Interviewer: The target is a DUF2383 domain-containing protein from Hyphomicrobium, possibly just one domain of it: MSVDTSGDYLSRVERAYQGEVYGEALYRGIAEALDDPERAEKWRVLAELEVVIKARMRDLVAKLGGDTAESEVFRQKGVNNVQKYVSLHWTDFMALYSKELVPVIARYGELEQLCAPEDAKTLRFLTEHEVVTKAFCDLELAGQPDISIAPTVALIAAMRAA

The starting binder is a nanobody, numbered sequentially rather than by an antibody scheme: QVQLVESGGGLAQAGGSLRLSCAASGRTADEFFDAWFRQPPGKEREFVAAGFWSSGRTYYADSVKGRFTISRDNAKNTVYLQMNSLKPEDTAVYYCAAIVYDSSSNYKFSVYWGQGTQVTVSS

Co-folded model of the target and the binder:
């Protein structure tokens, strides 16, 4: 069963799309709330990643006949969660977010296994955007701020060129 | 245990070419991302080029796009930076970096840096 014909695939793609609506709002809010200008700029870059992947997910939802409306509920959840993270010391924030991304990466990997071949490129980008976000957190934790955002910048460029 | 050694730097004339190499020892199949950075005299280290090998994609800073090419030879465990149409502004110490992870434990990412190789471009 390499292709899901039950509609579960579409509902999971739609949920992933709304996850990007959530992520964009969250990351923009984090960037606005942080005092450190270099860290704030990194979160603006991460927010840009969310915007770029959101556009690709919107196209996929449309192709599958799904609802492309951006959910105000998900956007507001993103806004509401900013303080959960910015209230933490930076290293606690990086550690927490890195840990929370592990099950998300796994879930998107499963979604790749369900997809038709023509959807695989977009869903690989979906997984990769979470992987580079986790890499950002881990490299910040490892005292490597000079390279922490580089995979994110590279992935944005790849998605825009494709 | 990954060790990176850059080579191939030196002097070049404007308009010339150089090829930098970044040889890795202890490299594993978990390699995620290779990059070149450079530090111009009196400036902060800046991004030059990267390869995102899980997808096979490459990326470049705007200042080098169309002139520089990153590539990888898996048989030699070596990453290259081909630098064409060199400009005096390309003068810098060039560093390679590798980002690796261990998916078997917790997706922990680590970075390894080379020691740097000097590139000097005269007008």
């Amino acid at each position: 069963m390499s292709v899901d014909t039950s509609g579960d695939y579409l509902s999971r793609v739609e949920r992933a799309y709304q996850g990007e609506v959530y992520g964009e709002a969250l990351y923009r809010g984090i960037a606005e709330a942080l005092d450190d200008p270099e860290r704030a700029e990194k979160w603006r870059v991460l927010a840009e990643l969310e915007v770029v992947i959101k556009a690709r997910m919107r196209d996929l939802v449309a192709k599958l006949g799904g609802d492309t409306a951006e959910s105000e509920v998900f956007r507001q959840k993103g806004v509401n969660n900013v303080q959960k993270y910015v209230s933490l010391h930076w290293t606690d924030f990086m550690a927490l977010y890195s840990k929370e991304l592990v099950p998300v990466i796994a879930r998107y990997g499963e979604l790749e296994q369900l997809c038709a071949p023509e959807d695989a490129k977009t869903l690989r980008f979906l997984t990769e955007h979470e992987v580079v976000t986790k890499a950002f957190c881990d490299l910040e934790l490892a005292g490597q701020p000079d390279i922490s955002i580089a995979p994110t910048v590279a992935l944005i460029a790849a998605m825009r060129a494709a | 245990q990954v060790q990176l050694v850059e080579s191939g730097g030196g002097l070049a004339q404007a308009g010339g070419s150089l090829r930098l190499s970044c040889a890795a020892s202890g490299r594993t199949a978990d390699e995620f991302f290779d990059a070149w950075f450079r530090q111009p005299p009196g400036k902060e280290r800046e991004f030059v080029a990267a390869g995102f090998w899980s997808s096979g994609r490459t990326y470049y800073a705007d200042s080098v796009k169309g002139r520089f090419t990153i590539s990888r030879d898996n048989a030699k465990n070596t990453v290259y930076l081909q630098m064409n149409s060199l400009k005096p502004e390309d003068t810098a110490v060039y560093y390679c970096a590798a980002i690796v992870y261990d998916s078997s434990s917790n997706y922990k990412f680590s970075v390894y840096w080379g020691q740097g190789t000097q590139v000097t471009v005269s007008s």

How does it sit?

Designer: Against a largely helical surface. The binder's Phe32, Phe33 and Ile99 gather around target Pro151, while its Phe37 and Trp113 cover target loop residue Ile147. In CDR2, Phe52 meets target Glu128 and Leu155. In CDR3, Phe109 lies across target Val131, Lys134, Ala135 and Asp138, with a backbone hydrogen bond to Asp138. All structures here, and all verdicts on whether binding rises, falls or holds, are computed rather than measured.

Interviewer: What does F52R/F109Y do?

Designer: It scores below the start. The calculation cannot place this variant reliably, so there are no contacts to compare. Both edits add polarity where phenylalanines lay against the target, which may be costly.

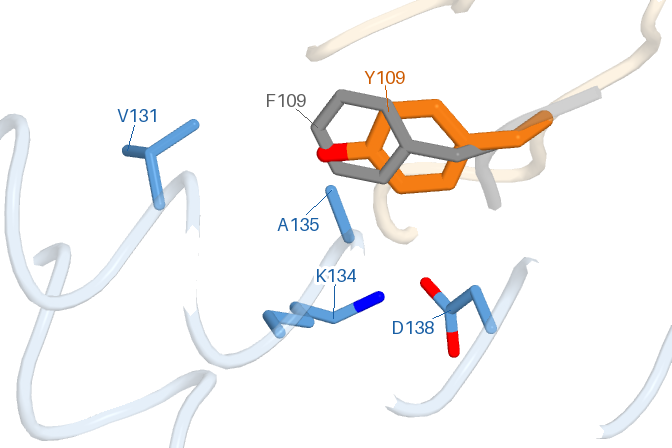
F109Y near target Val131, Lys134, Ala135 and Asp138, with the old side chain gray, the new one orange and target residues blue. The close-ups each come from a single predicted structure, whose polar contacts are dashed; the text counts only contacts that most of the models share.

Interviewer: And S55T/V111A?

Designer: Predicted binding is greatly improved, and this becomes the template, the design later edits build on. Binder Ala111 gives up valine's contacts with target Leu139 and Ile147 but gains a backbone hydrogen bond to Gln144, perhaps because a smaller side chain lets the backbone approach. Thr55 only grazes the target, and binder Arg57 no longer sits near the like-charged target Lys121. Neither edit can be credited alone.

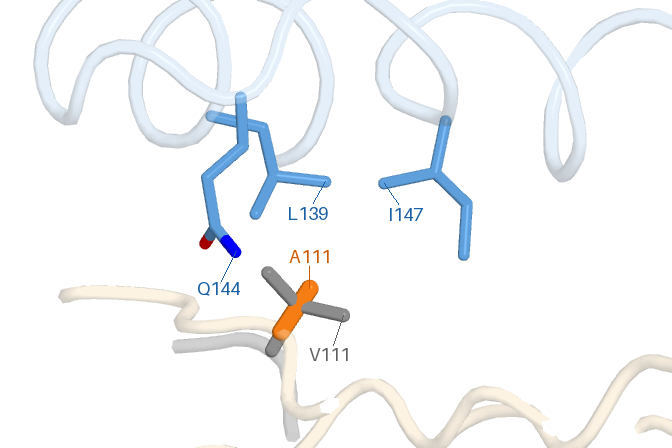
V111A with target Leu139, Gln144 and Ile147.

Interviewer: How about Y59I/F109I?

Designer: It is disfavored by the calculation. Binder Ile59 loses tyrosine's reach to target Ala158, and Ile109 trades target Val131 for Leu139. Binder Arg57 also loses the template's salt bridge to target Glu128.

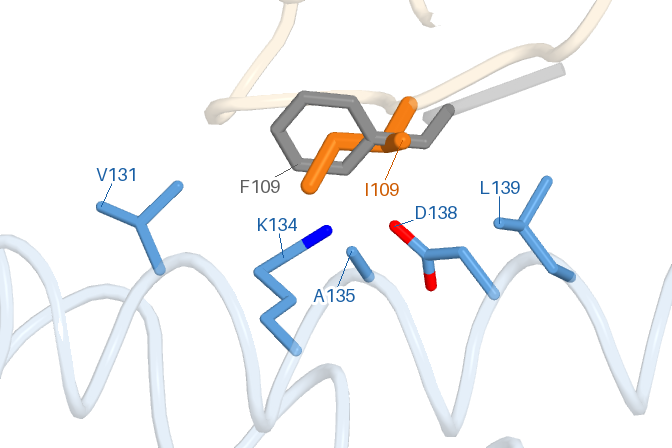
F109I with target Val131, Lys134, Ala135, Asp138 and Leu139.

Interviewer: Suppose the pair is S104D/F109I.

Designer: That scores below the template. Binder position 104 makes no lasting contact as either residue. Ile109 touches only target Ala135 and Leu139, without the hydrogen bond to Asp138, which makes the missing ring the likelier cause.

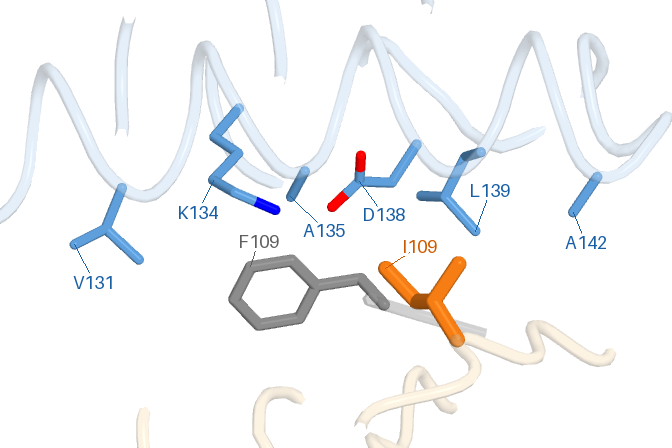
F109I beside target Val131, Lys134, Ala135, Asp138, Leu139 and Ala142.

Interviewer: What comes of F109M/A111R?

Designer: Predicted binding is sharply reduced, and no dependable pose emerges. A long arginine might crowd the approach to target Gln144, and flexible methionine might replace a flat ring poorly, but both are guesses.

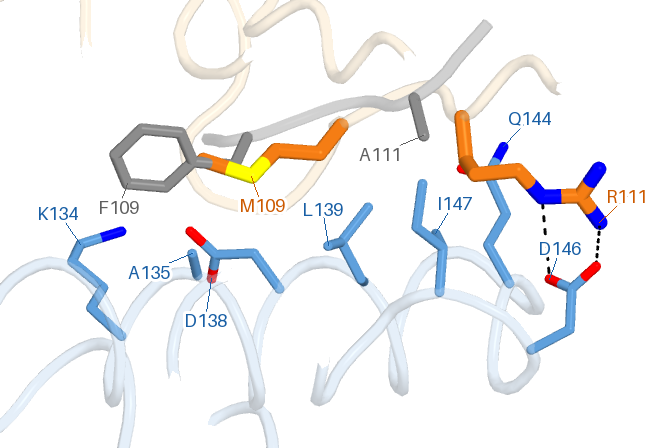
F109M/A111R near target Lys134, Asp138, Leu139, Gln144 and Ile147.

Interviewer: Where does R57S/K108N land?

Designer: Above the template, which it replaces. Binder Ser57 touches target Ala158, giving up arginine's contact with Phe125 and salt bridge to Glu128. That glutamate now meets binder Ser54, through a hydrogen bond, and Phe52. Asn108, like the lysine before it, only brushes target Lys134 and Asp138. Removing positive charges near target Lys121 and Lys134 may help.

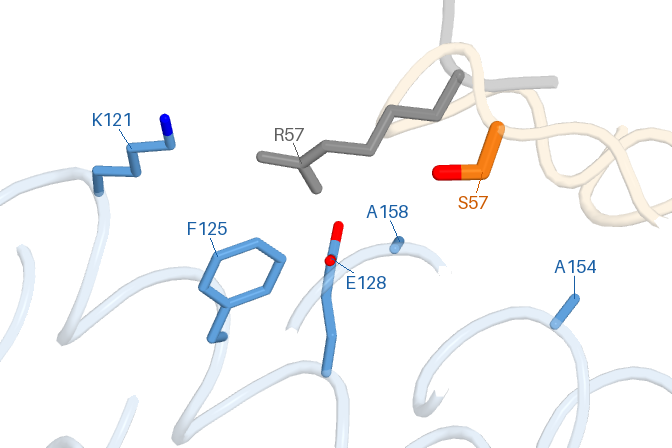
R57S with target Lys121, Phe125, Glu128, Ala154 and Ala158.

Interviewer: What happens with F33Y/F109I?

Designer: It is strongly disfavored by the calculation. Binder Tyr33 keeps target Ala150 and Pro151 but loses Ala154; its hydroxyl may suit that nonpolar patch poorly. Ile109 loses target Val131, Lys134 and the hydrogen bond to Asp138.

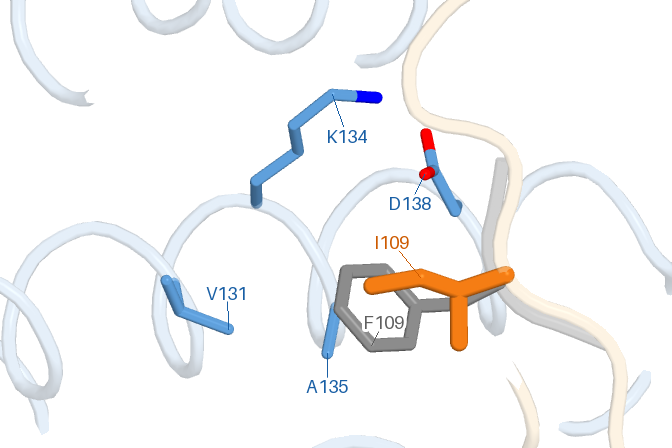
F109I against target Val131, Lys134, Ala135 and Asp138.

Interviewer: And F52V/I99M?

Designer: It scores far below the template. Binder Phe52 spans target Glu128, Val132 and Leu155, whereas the short valine reaches only Ala154. Met99 retains target Leu139 and Pro151 but swaps Ile147 for Ala135. Both edits stay hydrophobic, so shape presumably matters too.

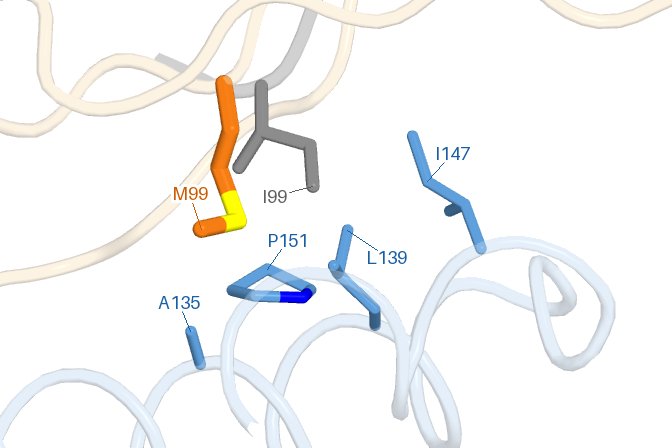
I99M with target Ala135, Leu139, Ile147 and Pro151.

Interviewer: How does F52L/A97Y fare?

Designer: Predicted binding is much reduced. Binder Leu52 holds target Leu155 and adds Ala154, but leaves Glu128 and Val132. Tyr97 reaches target Leu139 and Ile147, which alanine scarcely approached, yet binder Ile99 loses Ile147 and Phe32 loses Pro151. The added bulk may displace existing packing.

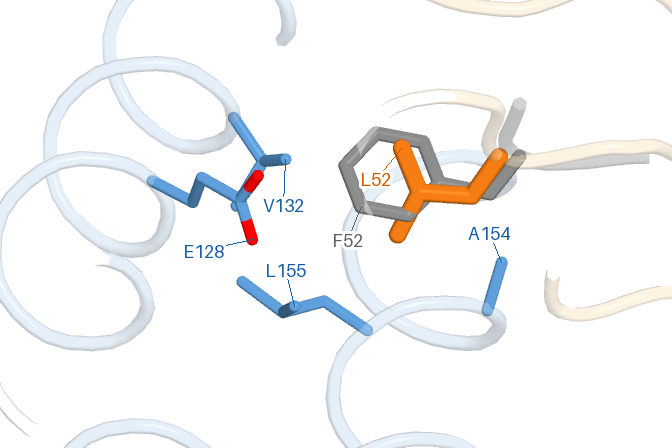
F52L with target Glu128, Val132, Ala154 and Leu155.

Interviewer: What about N108E/F109L?

Designer: The calculation heavily disfavors it. Binder Glu108 finds no steady partner, despite the nearby target Lys134. Leu109 keeps only target Ala135 and loses the hydrogen bond to Asp138.

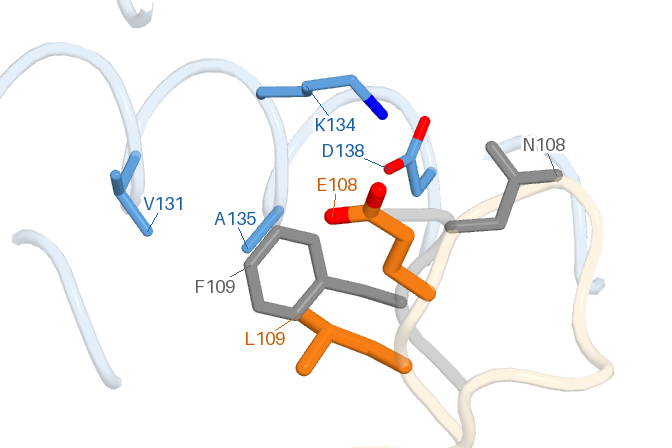
N108E/F109L with target Val131, Lys134, Ala135 and Asp138.

Interviewer: What does a round with F52I/S54R give?

Designer: Predicted binding is improved, making this the new template. Where binder Ser54 hydrogen-bonded to target Glu128, Arg54 forms salt bridges with both Glu112 and Glu128, despite lying close to the positive Arg124. Binder Thr55 settles against Arg124 and Glu128. Ile52 leaves Glu128 and Val132 and rests on target Ala154 and Leu155. Leucine made those same contacts in a disfavored design, so the arginine plausibly drives the gain, though it is never tested alone.

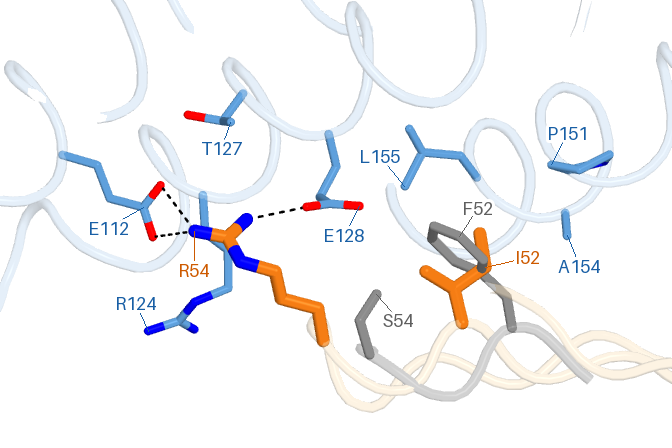
F52I/S54R with target Glu112, Arg124, Glu128, Ala154 and Leu155.

Interviewer: And N108K/F109V?

Designer: It scores below the template. In this template binder Asn108 hydrogen-bonds to target Lys134; lysine loses that bond and brings a like charge. Val109 picks up target Leu139 but drops Val131, Lys134 and the bond to Asp138. Binder Ala111 also loses its bond to target Gln144.

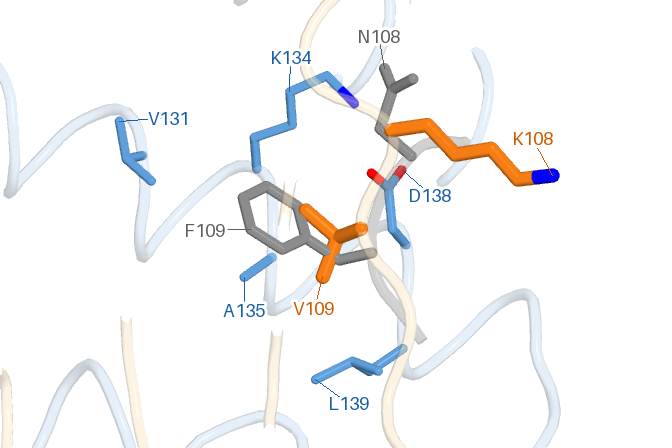
N108K/F109V with target Val131, Lys134, Ala135, Asp138 and Leu139.

Interviewer: What if the edits are I52F/F109V?

Designer: Predicted binding is greatly reduced. The restored binder Phe52 adds target Val132 and Pro151, but Val109 is left with only Ala135, and binder Thr55 comes away from Arg124 and Glu128. Broader contact at one position does not appear to offset those losses.

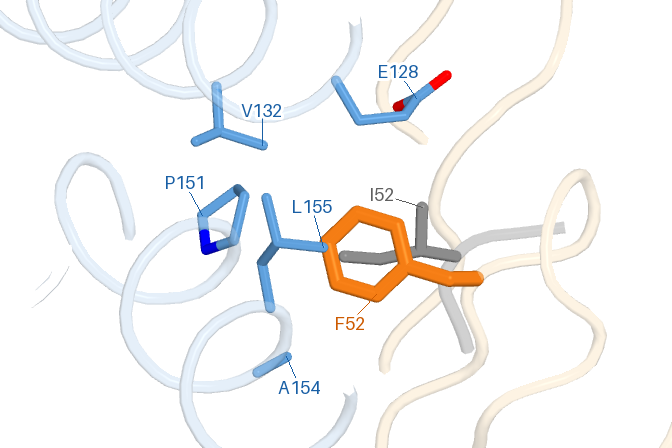
I52F with target Glu128, Val132, Pro151, Ala154 and Leu155.

Interviewer: And with I52F/I99L?

Designer: That scores far below the template. Binder Phe52 trades target Ala154 for Glu128 and Val132, while Leu99 touches the same Leu139, Ile147 and Pro151 as isoleucine. The contacts do not explain so large a drop.

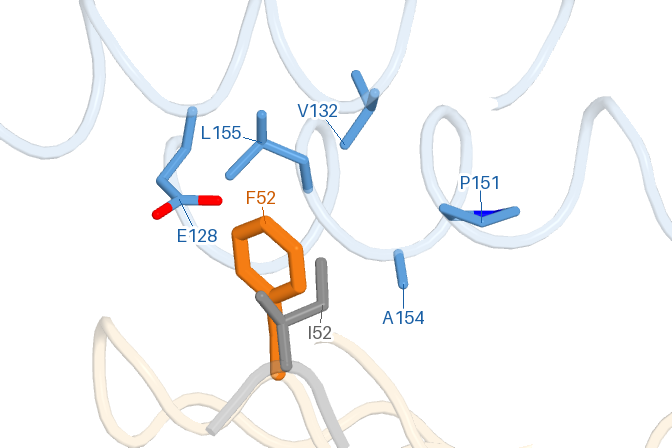
I52F among target Glu128, Val132, Pro151, Ala154 and Leu155.

Interviewer: How does F33I/F109W come out?

Designer: It is strongly disfavored, with no trustworthy placement on the target. Isoleucine removes the binder's ring beside target Ala150 and Pro151, and tryptophan may be too large for the site around Ala135, but their effects cannot be separated.

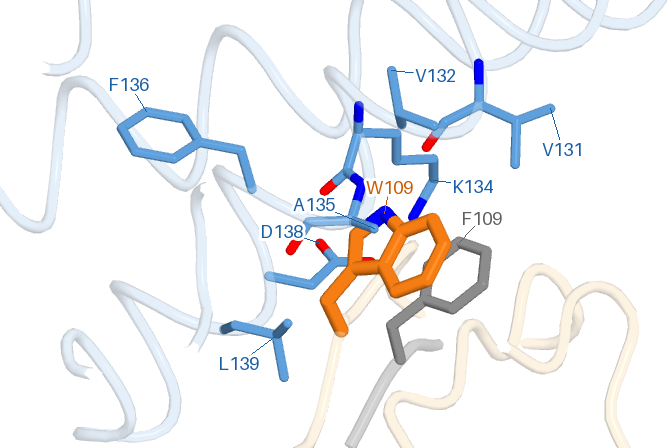
F109W, with the variant laid onto the earlier design's pose, near target Val131, Lys134, Ala135, Phe136 and Asp138.

Interviewer: Which design stands highest overall?

Designer: The one carrying F52I/S54R/S55T/R57S/K108N/V111A, which scores far above the start and has a confidently predicted interface: QVQLVESGGGLAQAGGSLRLSCAASGRTADEFFDAWFRQPPGKEREFVAAGIWRTGSTYYADSVKGRFTISRDNAKNTVYLQMNSLKPEDTAVYYCAAIVYDSSSNYNFSAYWGQGTQVTVSS

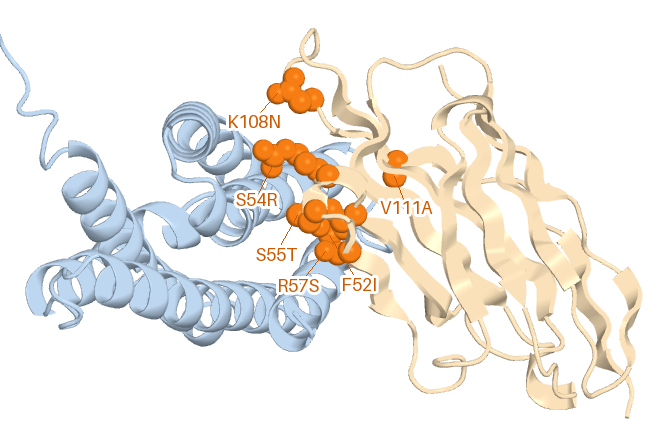
The whole final complex, with the target pale blue, the binder pale orange and side chains that differ from the start as orange spheres.

Interviewer: So what does this target want from a binder?

Designer: The predictions favor a hydrophobic center with polar anchors around it. Binder Phe32, Phe33, Phe37, Ile99 and Trp113 cover the surface around target Ile147 and Pro151, with Ile52 and Tyr59 beside Ala154. Phe109 spans target Val131 to Asp138; every design replacing it scores lower, though each carries a second edit.

At the edges, the favored design has binder Arg54 facing target Glu112 and Glu128, Thr55 alongside, a small Ser57, a neutral Asn108 by target Lys134, and a small Ala111 whose backbone reaches target Gln144. The predictions argue against replacing Phe33, Ile99 or Phe109, adding bulk at binder positions 97 or 111, and putting a charge at 108, with the caution that all of this is inferred from paired edits.